# Minibinder design against a Dimargaritaceae C2 NT-type domain-containing protein

The binder covered the helical N-terminal stretch of this C2 NT-type domain-containing protein, along with nearby strands and loops, a surface mixing exposed hydrophobic side chains with lysines and arginines. All structures and binding changes described here were computed, not measured.

Target sequence: MQSLYHWFVSKQRLVTFDVRVTLHEIVNVPLVSGRFYVKWRIKCPNSPSGYTMKTPIAEHRVTWEEVLSKKVEMVIGKDGVLSPCELQLWVRQEMNQEKPRNLGVLNINLAEYAREGLTTHRYLLQESKSNSTIKITLRMKQTDGDDKYKTPPLTKQQLTSAMPDISRRTKPARLKTRKLMCQVHILK

Starting binder, 65 residues: NPPPTEAEEEDRVPFDNLLLIYYEVGDDLSPEQLRVLKKLIREIARKYPDDEEVRRKYEEFLRRQ

Structure prediction before any mutation:
Amino acid sequence: MQSLYHWFVSKQRLVTFDVRVTLHEIVNVPLVSGRFYVKWRIKCPNSPSGYTMKTPIAEHRVTWEEVLSKKVEMVIGKDGVLSPCELQLWVRQEMNQEKPRNLGVLNINLAEYAREGLTTHRYLLQESKSNSTIKITLRMKQTDGDDKYKTPPLTKQQLTSAMPDISRRTKPARLKTRKLMCQVHILK
Amino acid sequence: NPPPTEAEEEDRVPFDNLLLIYYEVGDDLSPEQLRVLKKLIREIARKYPDDEEVRRKYEEFLRRQ
């Protein structure tokens, strides 16, 4: 696939990043026992994947503090905008002698983070029966290719009522709007 | 419909990469490159006739022809 991919995509459109992701923890898990892990995949031509250590839950929290570091090739698309490159996450409960159970999923478009430096956010897990959130630190550092691309805007994702109270934000409404765009999942 | 298996999810990556080429850099492609790309997209879609996500994406791809 990768050699075929480069047959279609000119070298002038290729950009390479060192991507570092810290998978910190999930909280608000409505279970009292079990072992949990995150399976991850980056949807680039090499499609690297892996998973965290399987870790017991304690006090409705699972903490990994695990780092993945991958070199990721991305594509400058039409209009000069960096094309999507999804980091997929599955939060799974290990099951004895059975397929793992998905607690929730999350897809992060790495293109949105290409110029954001070091970011830390909490994200609401999708396809989940709970309000569980995952804390993730992302850093993308370009190591090769043209640096004149544009990035897509950050996708707003909002955690539950644990965000700073929106009614209190009436005082500096302008600040609230920009912070929601840039750090939608910072909680606590 | 049951959720896709892990093998099916991994097999979706080549399909999604070909669609990305079509939508994001398709204007750069020569007529021959575009013909080959469309053929590859169709061939993968035919391999997974019961994959609802692949089927939905392929139907959208056909609508844009």

Each step mutated the reference, meaning the best binder so far.

## 1. p.Leu20Thr, p.Tyr23Arg and p.Leu37Phe

Binder Leu20 lay against target Ser83, Tyr23 grazed target Lys78, and Leu37 rested on target Phe8. The mutations were predicted to be severely damaging. No reliable pose emerged, so contacts could not explain the loss.

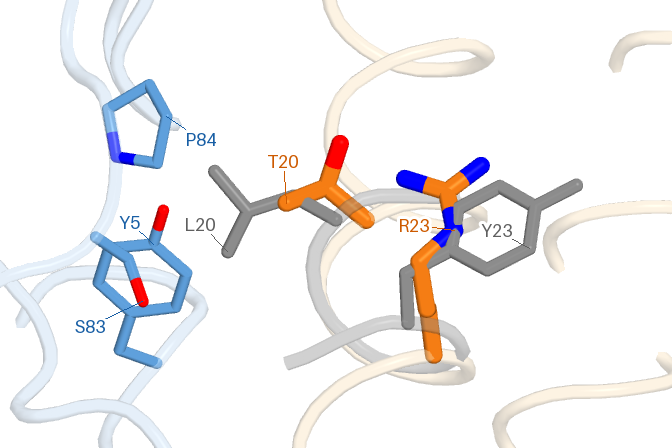
Mutations p.Leu20Thr and p.Tyr23Arg by target Tyr5, Ser83 and Pro84, with old side chains gray, new ones orange and target residues blue. Dashes in these pictures mark polar contacts in a single prediction; the text follows the consensus of the predictions, so the two can differ.

## 2. p.Asn17Ile

Asn17, in the binder's first helix, touched target Tyr5. Computed binding went up, and this variant became the reference. Ile17 kept Tyr5 and added target Met1, Cys44 and Pro45. A branched hydrocarbon probably suited this largely nonpolar patch better than an amide.

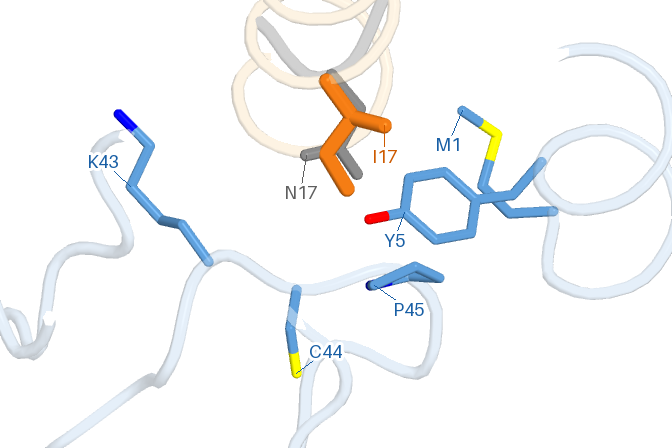
Mutation p.Asn17Ile among target Met1, Tyr5, Lys43, Cys44 and Pro45.

## 3. p.Glu9Met and p.Pro14Val

In the same helix, Glu9 formed salt bridges with target Lys39 and Arg41, while Pro14 brushed target Met1. Predicted affinity was higher, and both mutations were carried forward. Met9 settled against target Trp90, and Val14 against Met1. Added nonpolar contact or removal of a helix-straining proline may have helped, but the effects were not separated.

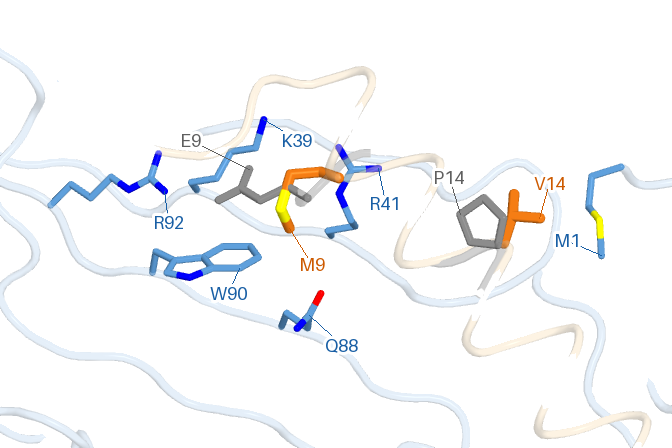
Mutations p.Glu9Met and p.Pro14Val with target Met1, Lys39, Arg41, Trp90 and Arg92.

## 4. p.Ile21Leu

Binder Ile21 nestled among target Tyr5, Phe8 and Val9. The mutation was predicted to be tolerated, and the reference stayed. Leucine reached the same residues, suggesting that either isomer fitted.

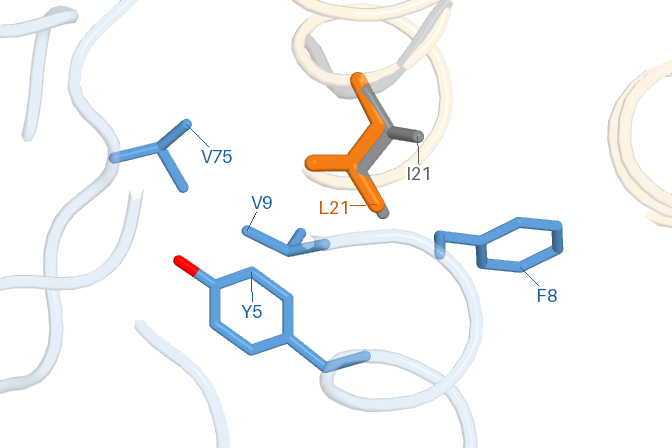
Mutation p.Ile21Leu beside target Tyr5, Phe8, Val9 and Val75.

## 5. p.Pro3Glu and p.Leu40Ile

Pro3, in the binder's opening loop, touched target Lys99; Leu40, in its second helix, met target Leu4 and Phe8. Computed binding held steady, so neither mutation was kept. Glu3 paired with target Arg92, while Ile40 only grazed Leu4. These changes may have cancelled, or both mattered little.

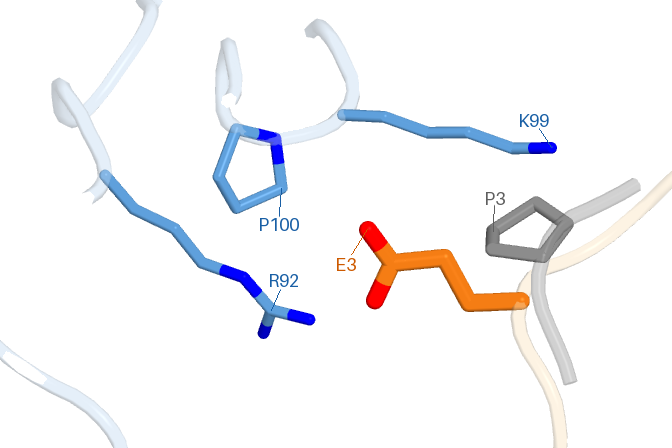
Mutation p.Pro3Glu near target Arg92, Lys99 and Pro100.

## 6. p.Glu10Gln

Binder Glu10 made only glancing contact with target Arg41. Predicted affinity was essentially unchanged, as was the reference. Gln10 hydrogen-bonded to the backbone of target Ser47, perhaps merely replacing bonds to water.

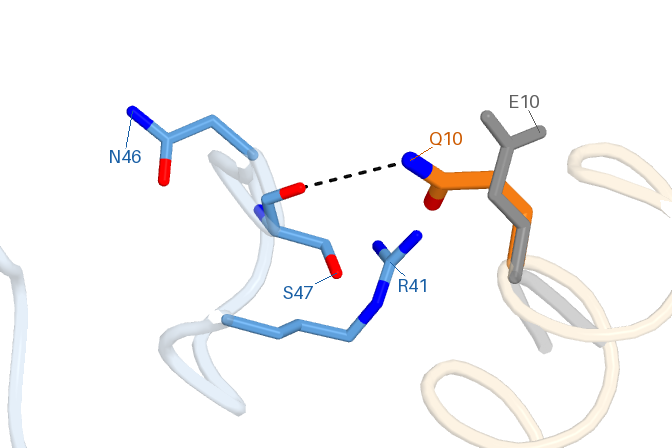
Mutation p.Glu10Gln near target Arg41, Asn46 and Ser47.

## 7. p.Glu10Arg and p.Leu20Lys

Binder Glu10 skimmed target Arg41, and Leu20 covered target Val75, Ser83 and Pro84. Computed binding went down, and the pair was dropped. Arg10 made only faint contacts, while Lys20 hydrogen-bonded to target Tyr5 and the Pro84 backbone. Lost hydrophobic packing or added positive charge near a basic surface could have been responsible.

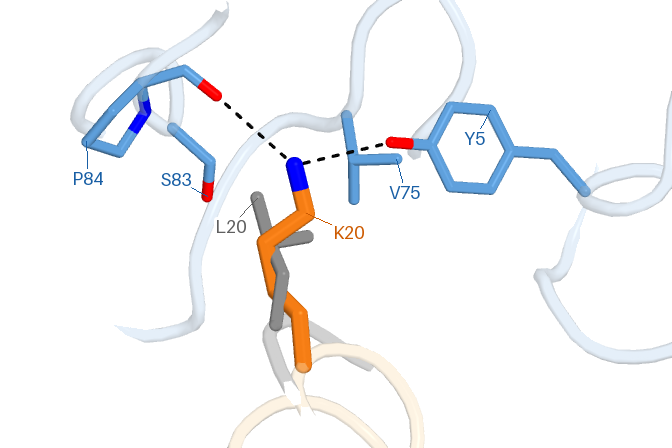
Mutation p.Leu20Lys with target Tyr5, Val75, Ser83 and Pro84.

## 8. p.Leu20Tyr and p.Leu29Phe

Binder Leu20 sat on target Val75, Ser83 and Pro84, and loop residue Leu29 on target Phe8. The pair was predicted to be damaging and was discarded. Both rings kept those partners, but binder Val14 and Asp16 lost packing, hinting that the extra bulk shifted the helix.

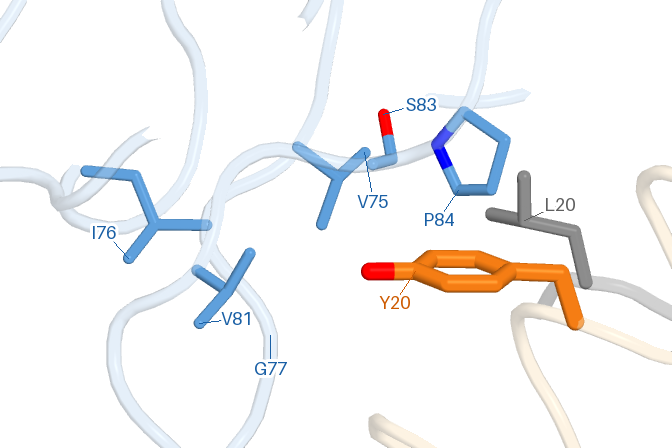
Mutation p.Leu20Tyr beside target Val75, Gly77, Ser83 and Pro84.

## 9. p.Val14Ala, p.Leu18Phe and p.Leu29Val

Binder Val14 contacted target Met1, Leu18 brushed target Met1 and Phe8, and Leu29 leaned on Phe8. Computed binding stayed level, leaving the reference in place. Val29 retained Phe8, and Phe18 packed against both Met1 and Phe8, possibly offsetting Ala14's looser contact with Met1.

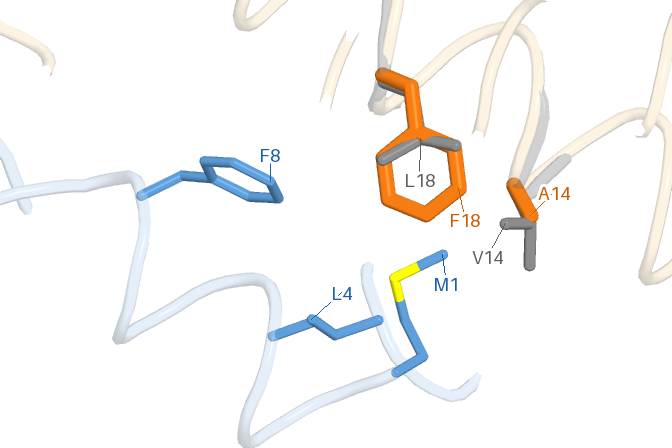
Mutations p.Leu18Phe and p.Val14Ala by target Met1, Leu4 and Phe8.

## 10. p.Glu10Gln, p.Val14Lys and p.Val36Ala

Binder Glu10 grazed target Arg41, Val14 met target Met1, and Val36, in the second helix, touched target Trp7. The combination was predicted to be advantageous and became the reference.

Gln10 bonded to the target's Ser47 backbone, Lys14 skimmed target Leu4, and Ala36 met target Phe8. Binder Ile17 and Leu18 also gained Leu4, suggesting that the helices had reseated. Since p.Glu10Gln alone had been neutral, the gain probably required at least one of the other mutations.

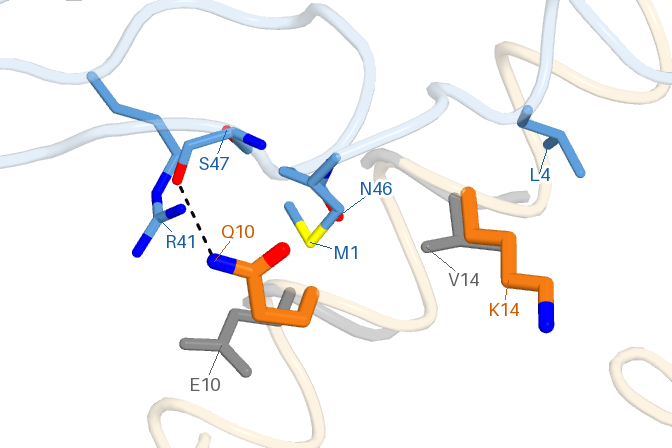
Mutations p.Glu10Gln and p.Val14Lys with target Met1, Leu4, Arg41, Asn46 and Ser47.

## 11. p.Val13Glu and p.Ile17Tyr

Binder Val13 rested on target Lys43 and Ser47, and Ile17 on target Leu4, Tyr5, Cys44 and Pro45. Predicted affinity was far lower, and the reference stood. Glu13 formed a salt bridge with target Arg41, but binder Glu6 lost its own. Tyr17 bonded to the Cys44 backbone yet left Leu4 and Tyr5, perhaps being too large for the site.

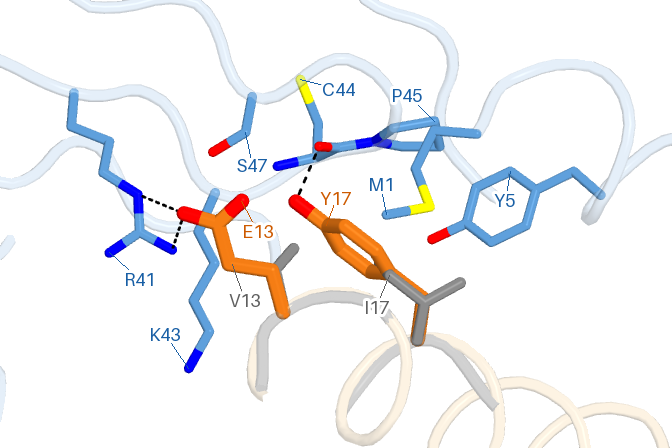
Mutations p.Ile17Tyr and p.Val13Glu near target Tyr5, Arg41, Cys44 and Pro45, with the old binder laid onto the new pose.

## 12. p.Lys14Ile, p.Ile21Trp and p.Leu29Ile

Binder Lys14 brushed target Leu4, Ile21 contacted target Tyr5 and Phe8, and Leu29 touched Phe8. Computed binding went down sharply, so none was kept. Ile14 reached target Met1, and Ile29 retained Phe8. Trp21 spread along the target's N-terminal stretch while binder Ile17 lost Leu4 and Tyr5, so the indole may have crowded out its neighbour.

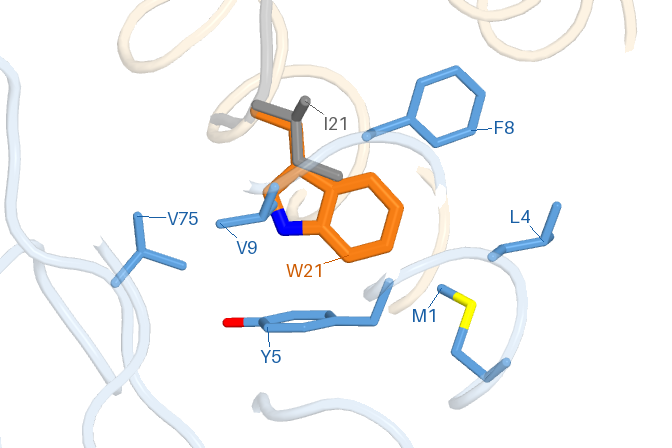
Mutation p.Ile21Trp against target Met1, Leu4, Tyr5, Phe8 and Val9.

## 13. p.Val13Ile and p.Ile17Phe

Binder Val13 lay on target Lys43 and Ser47, while Ile17 bridged target Leu4, Tyr5, Cys44 and Pro45. These mutations were predicted to be strongly damaging and were set aside. Ile13 added target Arg41; Phe17 gained target Val75 but lost Leu4 and Cys44. A ring at 17 again seemed ill-fitting, although position 13 had changed both times.

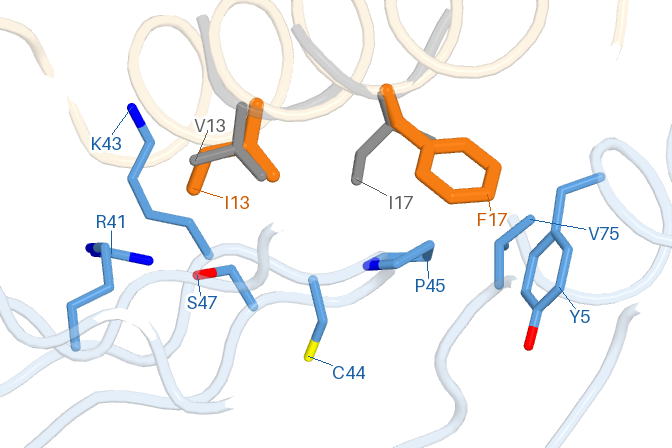
Mutations p.Ile17Phe and p.Val13Ile with target Tyr5, Arg41, Cys44, Pro45 and Val75.

## 14. p.Glu6Ala, p.Leu18Val and p.Ile21Met

Binder Glu6 paired with target Arg41, Leu18 touched target Leu4, and Ile21 met target Tyr5 and Phe8. Predicted affinity was lower, and the reference remained. Ala6 had no stable partner, and Val18 scarcely reached Leu4. Met21's wider contacts apparently did not compensate, though no mutation was tested alone.

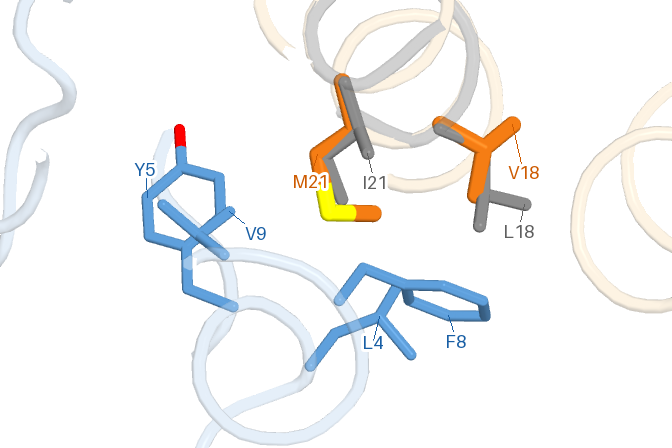
Mutations p.Ile21Met and p.Leu18Val beside target Leu4, Tyr5, Phe8 and Val9.

## 15. p.Val25Ala

Val25, late in the binder's first helix, contacted target Val9 and Arg13. Its shortening was predicted to be tolerated but was not adopted. Ala25 only brushed those residues, while binder Ile21 picked up Val9, possibly making up the difference.

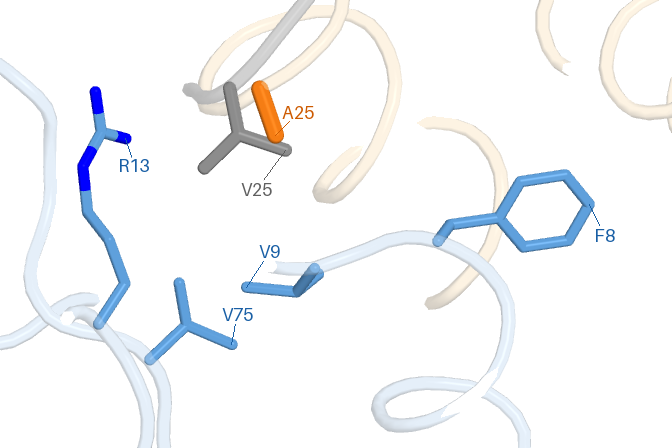
Mutation p.Val25Ala near target Phe8, Val9, Arg13 and Val75.

## 16. p.Glu24Tyr

Binder Glu24 lay against target Gly77 and hydrogen-bonded to the target's Lys78 backbone, while its own backbone bonded to target Arg13. Computed binding went down, and the mutation was not kept. Tyr24 held a backbone bond to Lys78 but lay on target Ser83 and Pro84, and binder Ile17 and Leu18 lost Leu4. Glutamate probably suited this basic edge better.

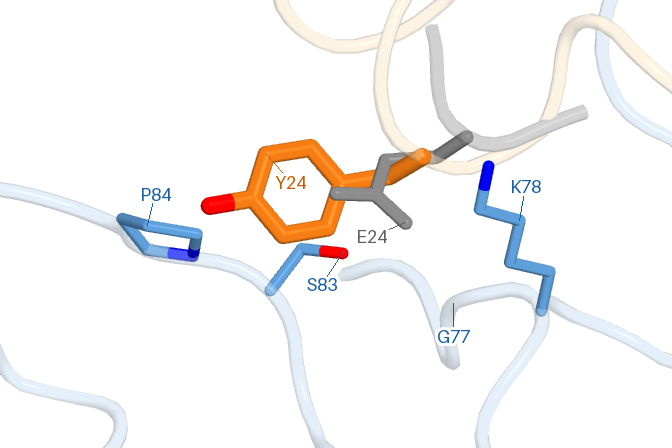
Mutation p.Glu24Tyr by target Gly77, Lys78, Ser83 and Pro84.

## What the predictions favored

The best design came from step 10 and carried p.Glu9Met, p.Glu10Gln, p.Pro14Lys, p.Asn17Ile and p.Val36Ala. Its modelled interface was confident, and its predicted affinity far higher than at the start.

Final binder: NPPPTEAEMQDRVKFDILLLIYYEVGDDLSPEQLRALKKLIREIARKYPDDEEVRRKYEEFLRRQ

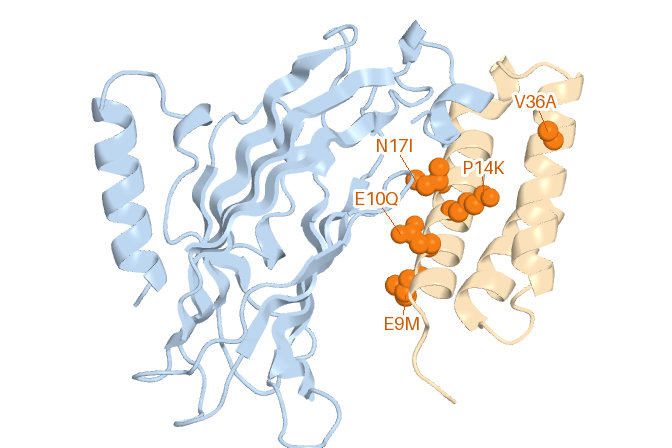
The final complex, with the target pale blue, the binder pale orange and side chains differing from the start as orange spheres.

The predictions favored medium-sized aliphatic side chains along the binder's first helix: isoleucine at 17, the only individually demonstrated gain, against target Leu4, Tyr5, Cys44 and Pro45; leucine at 20 against Val75 and Ser83; and isoleucine or leucine at 21 against Tyr5 and Phe8. Binder Leu29, Ala36, Leu37 and Leu40 also gathered around target Phe8.

Acidic residues lined the edges, with binder Glu6, Asp16, Glu24 and Asp28 meeting target Arg41, Lys43, the Lys78 backbone and Arg13, respectively. Binder positions 14 and 25 appeared more forgiving.

The predictions argued against tyrosine at 24 and, on evidence from combined mutations only, against aromatic rings at 17, 20 and 21 or polar residues at 20. They favored preserving the packing around binder Ile17 over adding bulk or stray polar bonds.